# Designing a nanobody against a bacterial helix-turn-helix domain protein

Target, a bacterial helix-turn-helix domain protein: MTEFQQQFSKRLKEIRIASGLSQEEFAEAVGVAPKTVSYWENGHNAISFNKLPVMANALGIPIYKLFVFTDSLTKNSNQDIMEFLSSMTEKERLTVLAVIKAILMLK

Starting nanobody, numbered sequentially along the chain: QLQLVESGGGLVQAGGSMRLSCAASRNLDNIRMGWHRQAPGKQRELVAKILVTFTGYADSVKGRFTISRDNTKNTVYLQMNSLKVEDTAVYYCAATDVAELEEYWGQGTQVTVSS

Backbone model:
């Protein structure tokens, strides 16, 4: 299980708990079994990309908020960002930059 | 950052109806809304919650209470029907920003149900 999977699983659980949805309620909203939500939150199962919009919708958040891993940031956040960007294709980097710009304009 | 103001409480006879309102100081995007109540000498308890289209209720109020929201007015409502003396409590509006993990509370409104 990758560190990214661990971070995502923790973030998902945090947001679900804050939303006041039980695992059963969230599972119903997303269209999966409650056991599937438990696996997602414990990092034991891969999450299909087509489930991300449904999860965000059920939680009432924009999809990018699923990836704001506040407790995973290091003291070298610029280095972490550069490492993520260097592993991406140019198309992926342009998409990430568009998201960053949108976040900054909300300020 | 988010201010909540409850209104609509007061005195009502058992079997009657009442509607509580909770006005928020900003839009309710990304916000889980709820109503809680605290009777004298008891712990505060969740009564109803609403997030996006999902609603949930305490067993003691199912079928009698209905939570709803009007995003154009940044307002959440609690319709309380078939009121019982046991429903007497201070009712609090609560909001959780589920993305930022922040929680906000109103000051409460008294609901008194007389027999």

All structures and binding outcomes here are computer predictions, not laboratory measurements.

## 1. V98I and A99P

Problem: Are V98I and A99P, both in CDR3, a help, a hindrance or neither for binding?

Solution: A predicted help, and this variant becomes the baseline. The starting nanobody has no reliable placement on the target. Now I98 packs against target I15, A18, S19 and I61, while P99 rests on target I61 and K65 and makes a backbone hydrogen bond to target R11. Isoleucine may fill this largely nonpolar patch better, and proline may stiffen the loop, but their effects cannot be separated.

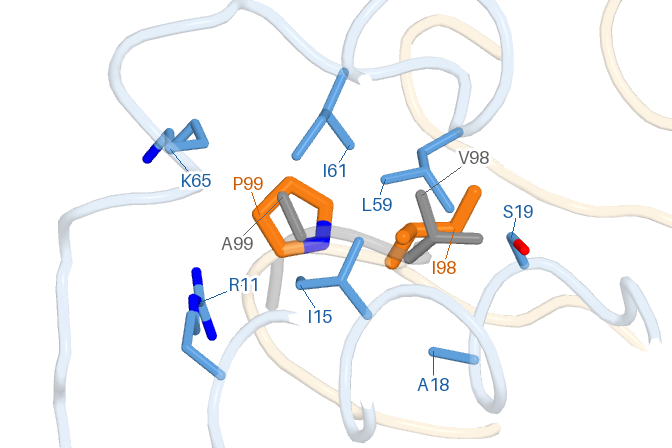
V98I and A99P near target R11, I15, A18 and I61, with old side chains gray, new ones orange and target residues blue. Each close-up shows one of several predicted models, with close polar atoms joined by dashes; a bond that most other predictions lack is treated as absent in the text.

## 2. L101Y

Problem: Does L101Y in CDR3 compromise binding?

Solution: Yes, predicted binding is severely compromised, so L101 stays. Leucine lies against target E14, whereas the tyrosine variant finds no convincing fit. The larger, rigid ring may not suit the space beside that glutamate.

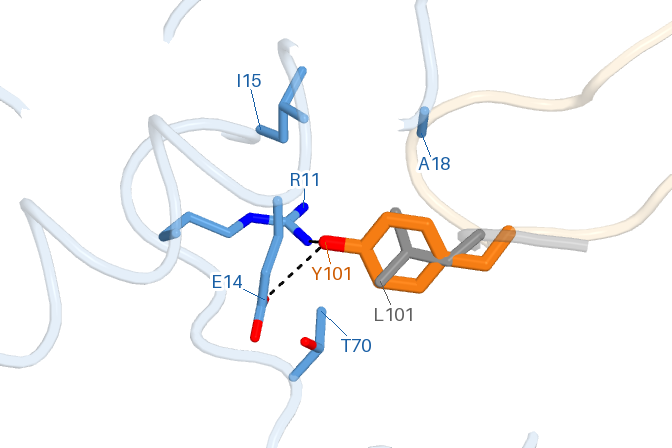
L101Y beside target E14, I15 and A18.

## 3. N30F

Problem: Is N30F in CDR1 bad news for binding?

Solution: Yes, modelled binding suffers greatly, and the change is dropped. N30 sits against target I61, but with phenylalanine the nanobody cannot be placed with confidence. Although a hydrophobic ring might seem a natural partner for isoleucine, it may be too bulky here.

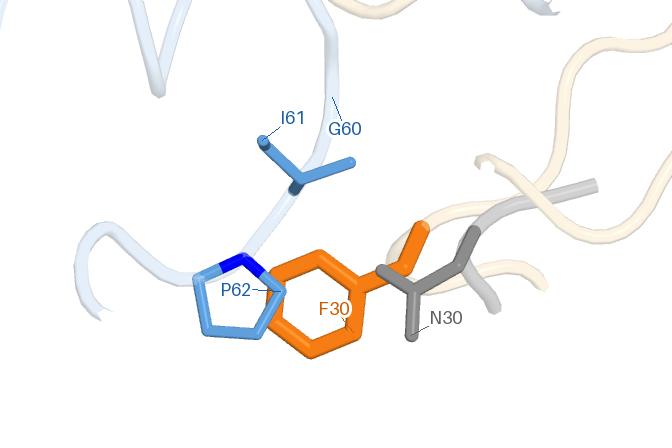
N30F next to target G60, I61 and P62.

## 4. F54L and P99M

Problem: Would F54L in CDR2 with P99M in CDR3 help or hurt the interaction?

Solution: The pair is predicted to hurt badly, so the baseline stands. Beforehand, F54 covers target L21 and E25, and P99 meets target R11, I61 and K65. Afterwards, no dependable complex emerges. Losing the flat aromatic surface, the loop's rigidity or both could be responsible.

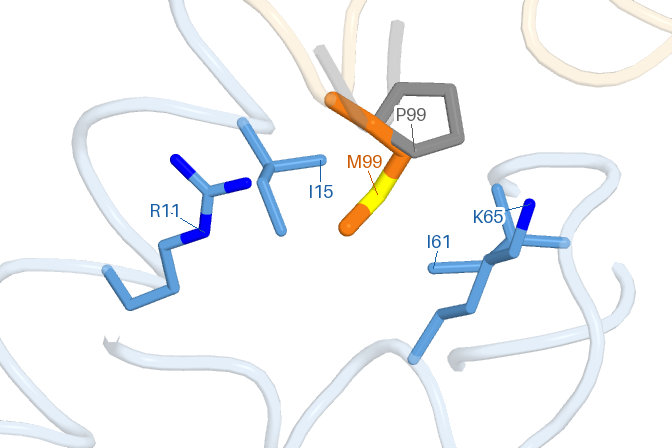
P99M among target R11, I15, I61 and K65.

## 5. K49G

Problem: Could K49G in CDR2 boost binding?

Solution: No, it is expected to reduce binding sharply, and K49 is kept. The lysine forms a salt bridge with target E25 and a hydrogen bond to the backbone of target G20. Glycine has no side chain to supply either, which probably explains why the variant has no settled position on the target.

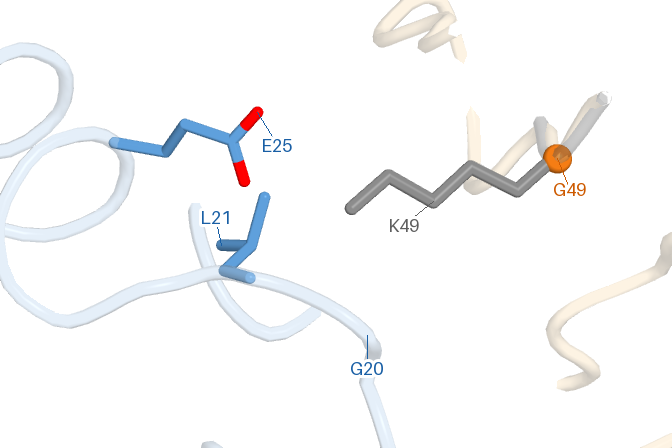
K49G laid onto the baseline pose, near target G20, L21 and E25.

## 6. N30E

Problem: What is your verdict on N30E in CDR1: a help, a hindrance or neither?

Solution: A help, by prediction, and E30 joins the baseline. Where asparagine meets only target I61, glutamate also reaches target P62 and K65, forming a salt bridge with the lysine. Elsewhere, binder E100 loses its own bridge to that lysine, and binder R32 loses contact with target G20. The new charge pairing and broader packing seem to outweigh those losses.

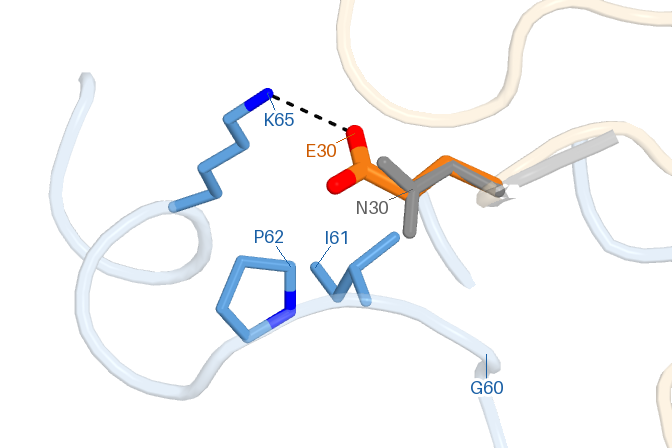
N30E alongside target I61, P62 and K65.

## 7. T96L

Problem: Can you tell whether T96L in CDR3 compromises binding?

Solution: It does: computed binding falls steeply, so T96 remains. Threonine sits against target A18, and the leucine variant has no trustworthy placement. A close approach to that small alanine may leave little room for a longer side chain.

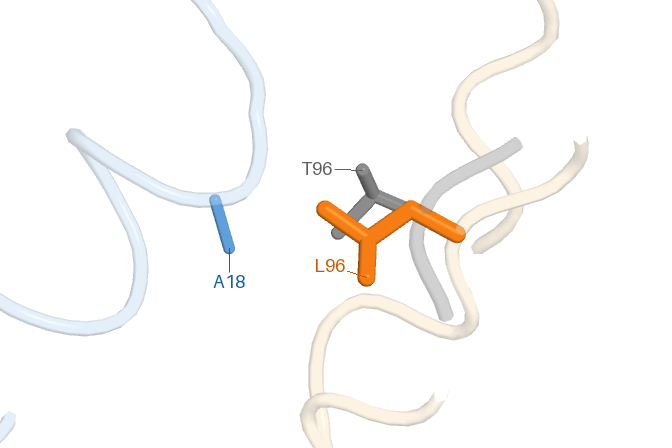
T96L beside target A18.

## 8. E30D and F54Y

Problem: Do E30D in CDR1 and F54Y in CDR2 spell trouble for binding?

Solution: Yes, predicted binding suffers heavily, and neither is kept. In the baseline, E30 bridges to target K65 and F54 lies on target L21 and E25; the variant has no clear binding arrangement. Both changes look conservative, but aspartate may be too short for the bridge, or tyrosine's hydroxyl may be hard to accommodate.

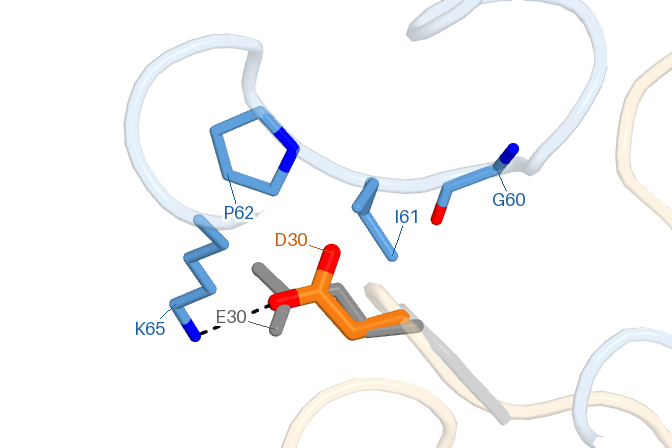
E30D near target I61, P62 and K65.

## 9. R32A

Problem: Would R32A in CDR1 help or hurt the interaction?

Solution: It is predicted to help, and A32 is carried forward. Both arginine and alanine rest against target S19, so the contacts do not explain the gain. One possibility is that a long, charged side chain is costly to confine when it has no salt bridge to the target.

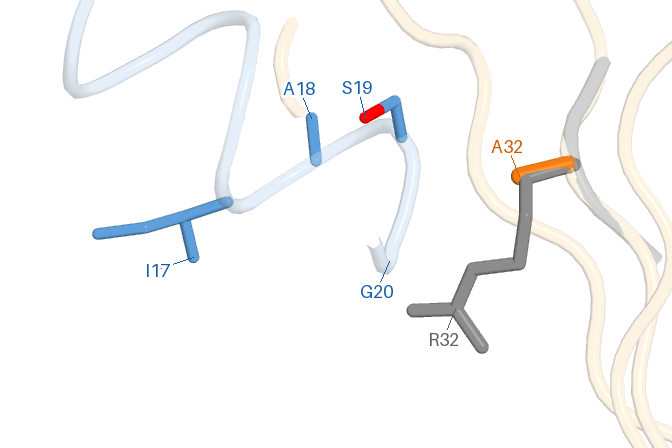
R32A next to target A18, S19 and G20.

## 10. L51V and T96Y

Problem: Could L51V in CDR2 with T96Y in CDR3 strengthen binding?

Solution: No, expected binding is far weaker, and the baseline is unchanged. L51 touches target S19, L21 and L59, and T96 touches target A18, but the variant cannot be positioned reliably. Given the result for T96L, crowding by tyrosine is a plausible cause, though this pair does not isolate it.

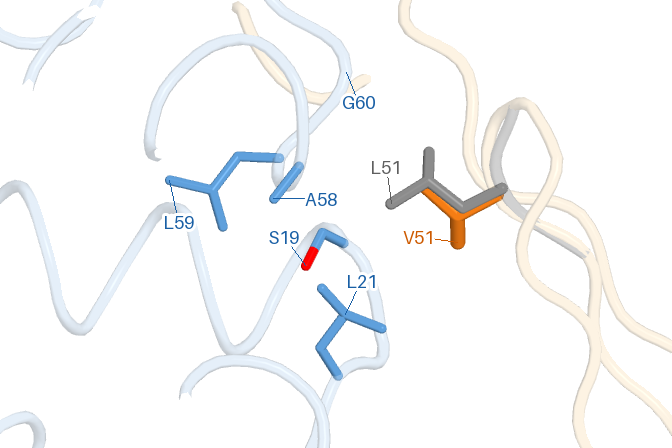
L51V laid onto the baseline pose, near target S19, L21 and L59.

## 11. E100Y

Problem: Is E100Y in CDR3 a help, a hindrance or neither?

Solution: Neither, really: predicted binding is about the same, and E100 stays. The glutamate makes a backbone hydrogen bond to target K75, while tyrosine only grazes target K65. Giving up both the charge and that bond has little effect, suggesting that this position contributes little in this baseline.

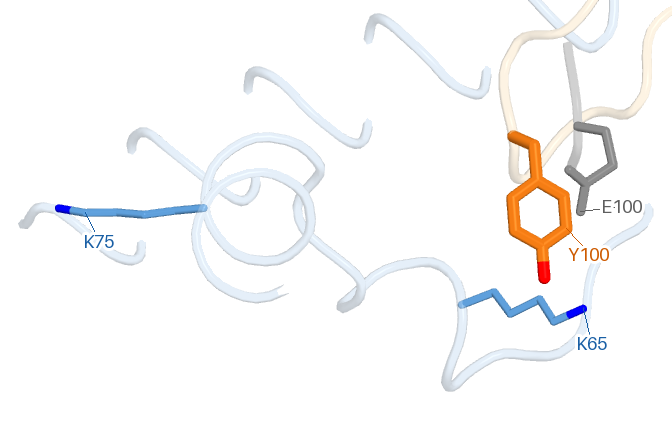
E100Y with target K65 and K75.

## 12. L51I and I98T

Problem: Do L51I in CDR2 and I98T in CDR3 compromise binding?

Solution: Yes, modelled binding drops greatly, and both are discarded. L51 meets target S19, L21 and L59, while I98 nestles among target I15, A18, S19 and I61. The variant has no convincing fit. Threonine may be too small and polar for its patch, although the altered branching at binder position 51 could also matter.

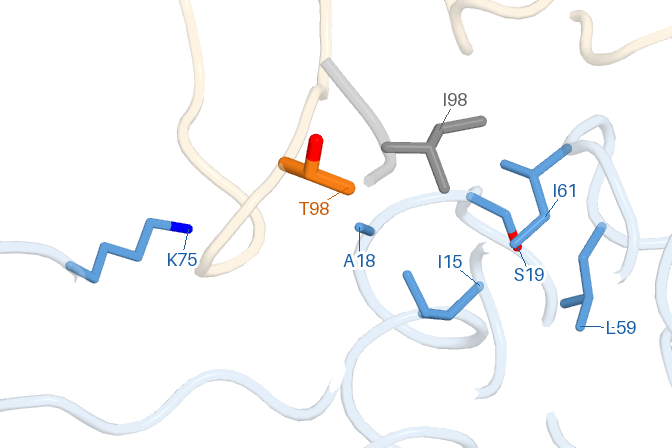
I98T laid onto the baseline pose, among target I15, A18, S19 and I61.

## 13. I98Y and L101E

Problem: Are I98Y and L101E in CDR3 bad news for binding?

Solution: Yes, computed binding suffers badly, so the baseline holds. I98 occupies the patch around target I15 and I61, and L101 leans on target E14 and I15. With both replaced, the nanobody's placement becomes uncertain. Tyrosine may overfill the patch, and glutamate may be repelled by target E14.

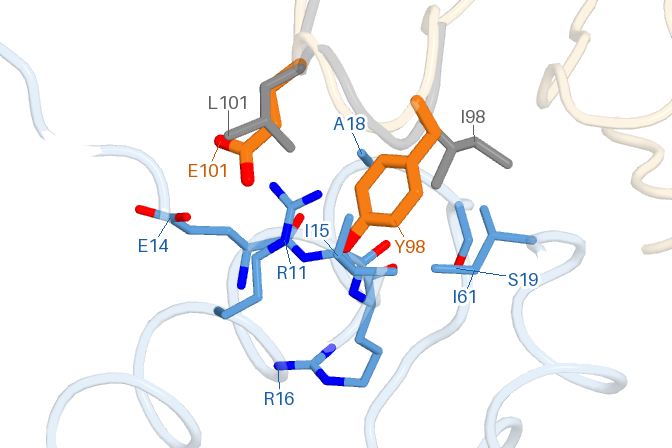
I98Y and L101E laid onto the baseline pose, near target E14, I15, A18 and I61.

## 14. T96I and I98Q

Problem: Would T96I and I98Q in CDR3 help or hurt the interaction?

Solution: They are predicted to hurt a great deal, and neither is adopted. T96 and I98 both contact target A18, with I98 also reaching target I15, S19 and I61; the variant yields no reliable complex. Isoleucine may crowd the alanine, or glutamine may bury a polar amide among nonpolar neighbours.

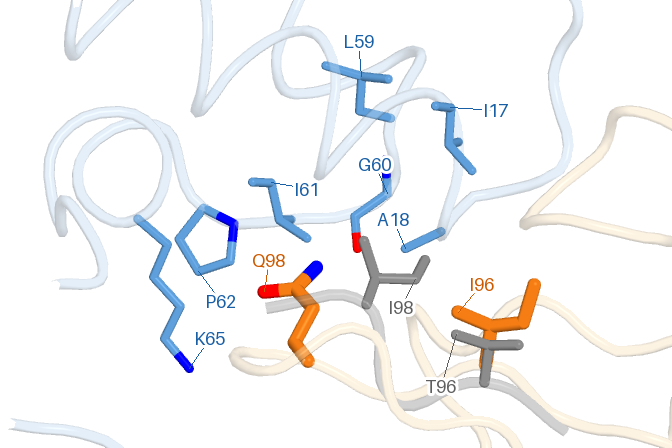
T96I and I98Q laid onto the baseline pose, near target A18, L59 and I61.

## 15. L51V and V52A

Problem: Could L51V and V52A in CDR2 boost binding?

Solution: Yes, predicted binding rises, and both enter the baseline. V51 keeps leucine's contacts with target S19 and L21 but gives up target L59. Like the valine it replaces, A52 only brushes target N57 and G60, and it now skims target A58 too. These contacts do not clearly explain the gain, though smaller side chains may let the loop settle more easily. Neither change earns the credit alone, but the result casts more suspicion on T96Y in variant 10.

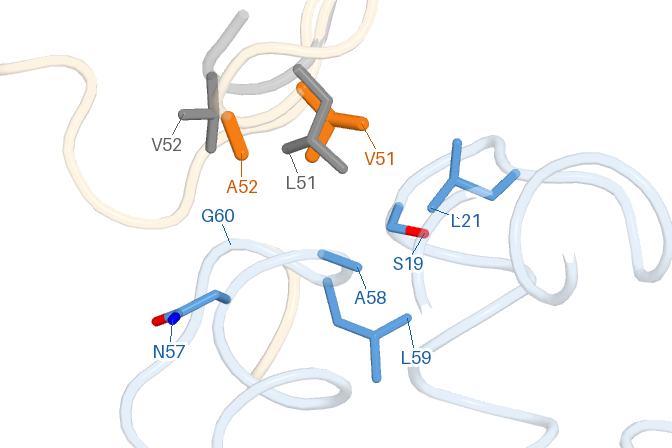
L51V and V52A beside target S19, L21, N57 and G60.

## 16. L101E

Problem: What is your verdict on L101E alone in CDR3: a help, a hindrance or neither?

Solution: A large predicted hindrance, so L101 is retained. Leucine rests against target E14, and the glutamate variant has no dependable placement. Like charges may repel, and since tyrosine also fares poorly, leucine's shape and nonpolar character probably matter. This change could account for variant 13 by itself, leaving the effect of I98Y unresolved.

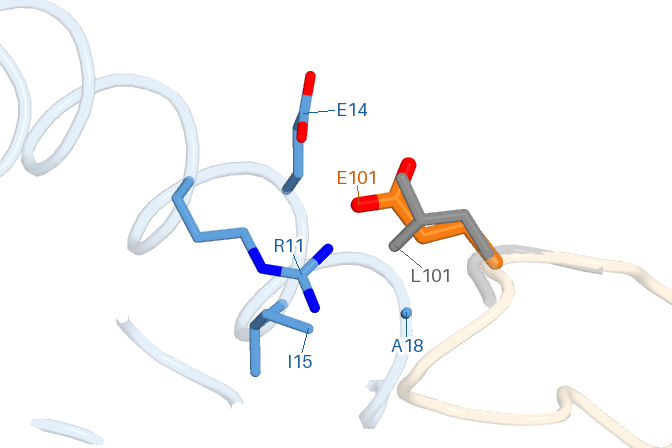
L101E laid onto the baseline pose, near target R11, E14 and I15.

## 17. I31Y

Problem: Does I31Y in CDR1 compromise binding?

Solution: No, predicted binding is about level, and the baseline keeps I31. Neither side chain touches the target consistently. Elsewhere, binder V51 gains contact with target L59 and binder L101 with target I15, while binder I98 loses target A18. These shifts appear to make little net difference.

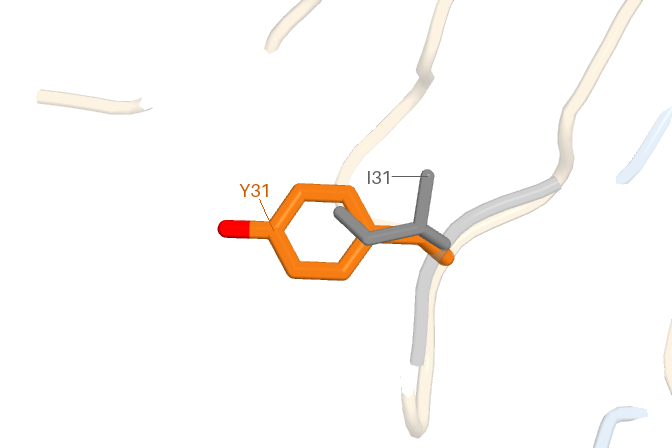
I31Y, with no target residue close enough to be drawn.

## What this target wants from a binder

The best design is variant 15, carrying N30E, R32A, L51V, V52A, V98I and A99P. Its predicted binding is far better than the starting nanobody's, with moderate confidence in the modelled interface.

Final sequence: QLQLVESGGGLVQAGGSMRLSCAASRNLDEIAMGWHRQAPGKQRELVAKIVATFTGYADSVKGRFTISRDNTKNTVYLQMNSLKVEDTAVYYCAATDIPELEEYWGQGTQVTVSS

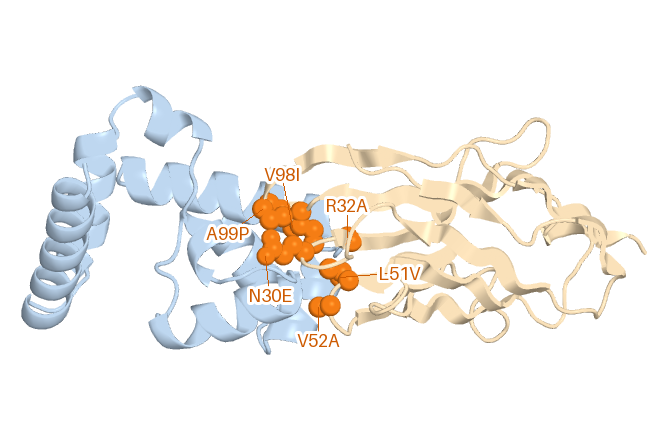
The final complex, with the target pale blue, the binder pale orange and side chains that differ from the start as orange spheres.

The predictions favor a largely nonpolar CDR3 surface: I98 among target I15, A18, S19 and I61, P99 against target I61 and K65 with a backbone hydrogen bond to target R11, a compact T96 at target A18, and an aliphatic L101 at target E14. In CDR2, aromatic F54 covers target L21 and E25. The evidence for binder F54, I98 and P99 comes only from paired changes, so their individual requirements are less certain.

They also favor complementary charges, with binder E30 reaching target K65 and binder K49 reaching target E25. Small side chains suit binder position 32 and, taken together, positions 51 and 52, while positions 31 and 100 accept tyrosine without benefit.

On the binder, the predictions argue against phenylalanine at position 30, removing the lysine at 49, extra bulk at 96, and tyrosine or glutamate at 101.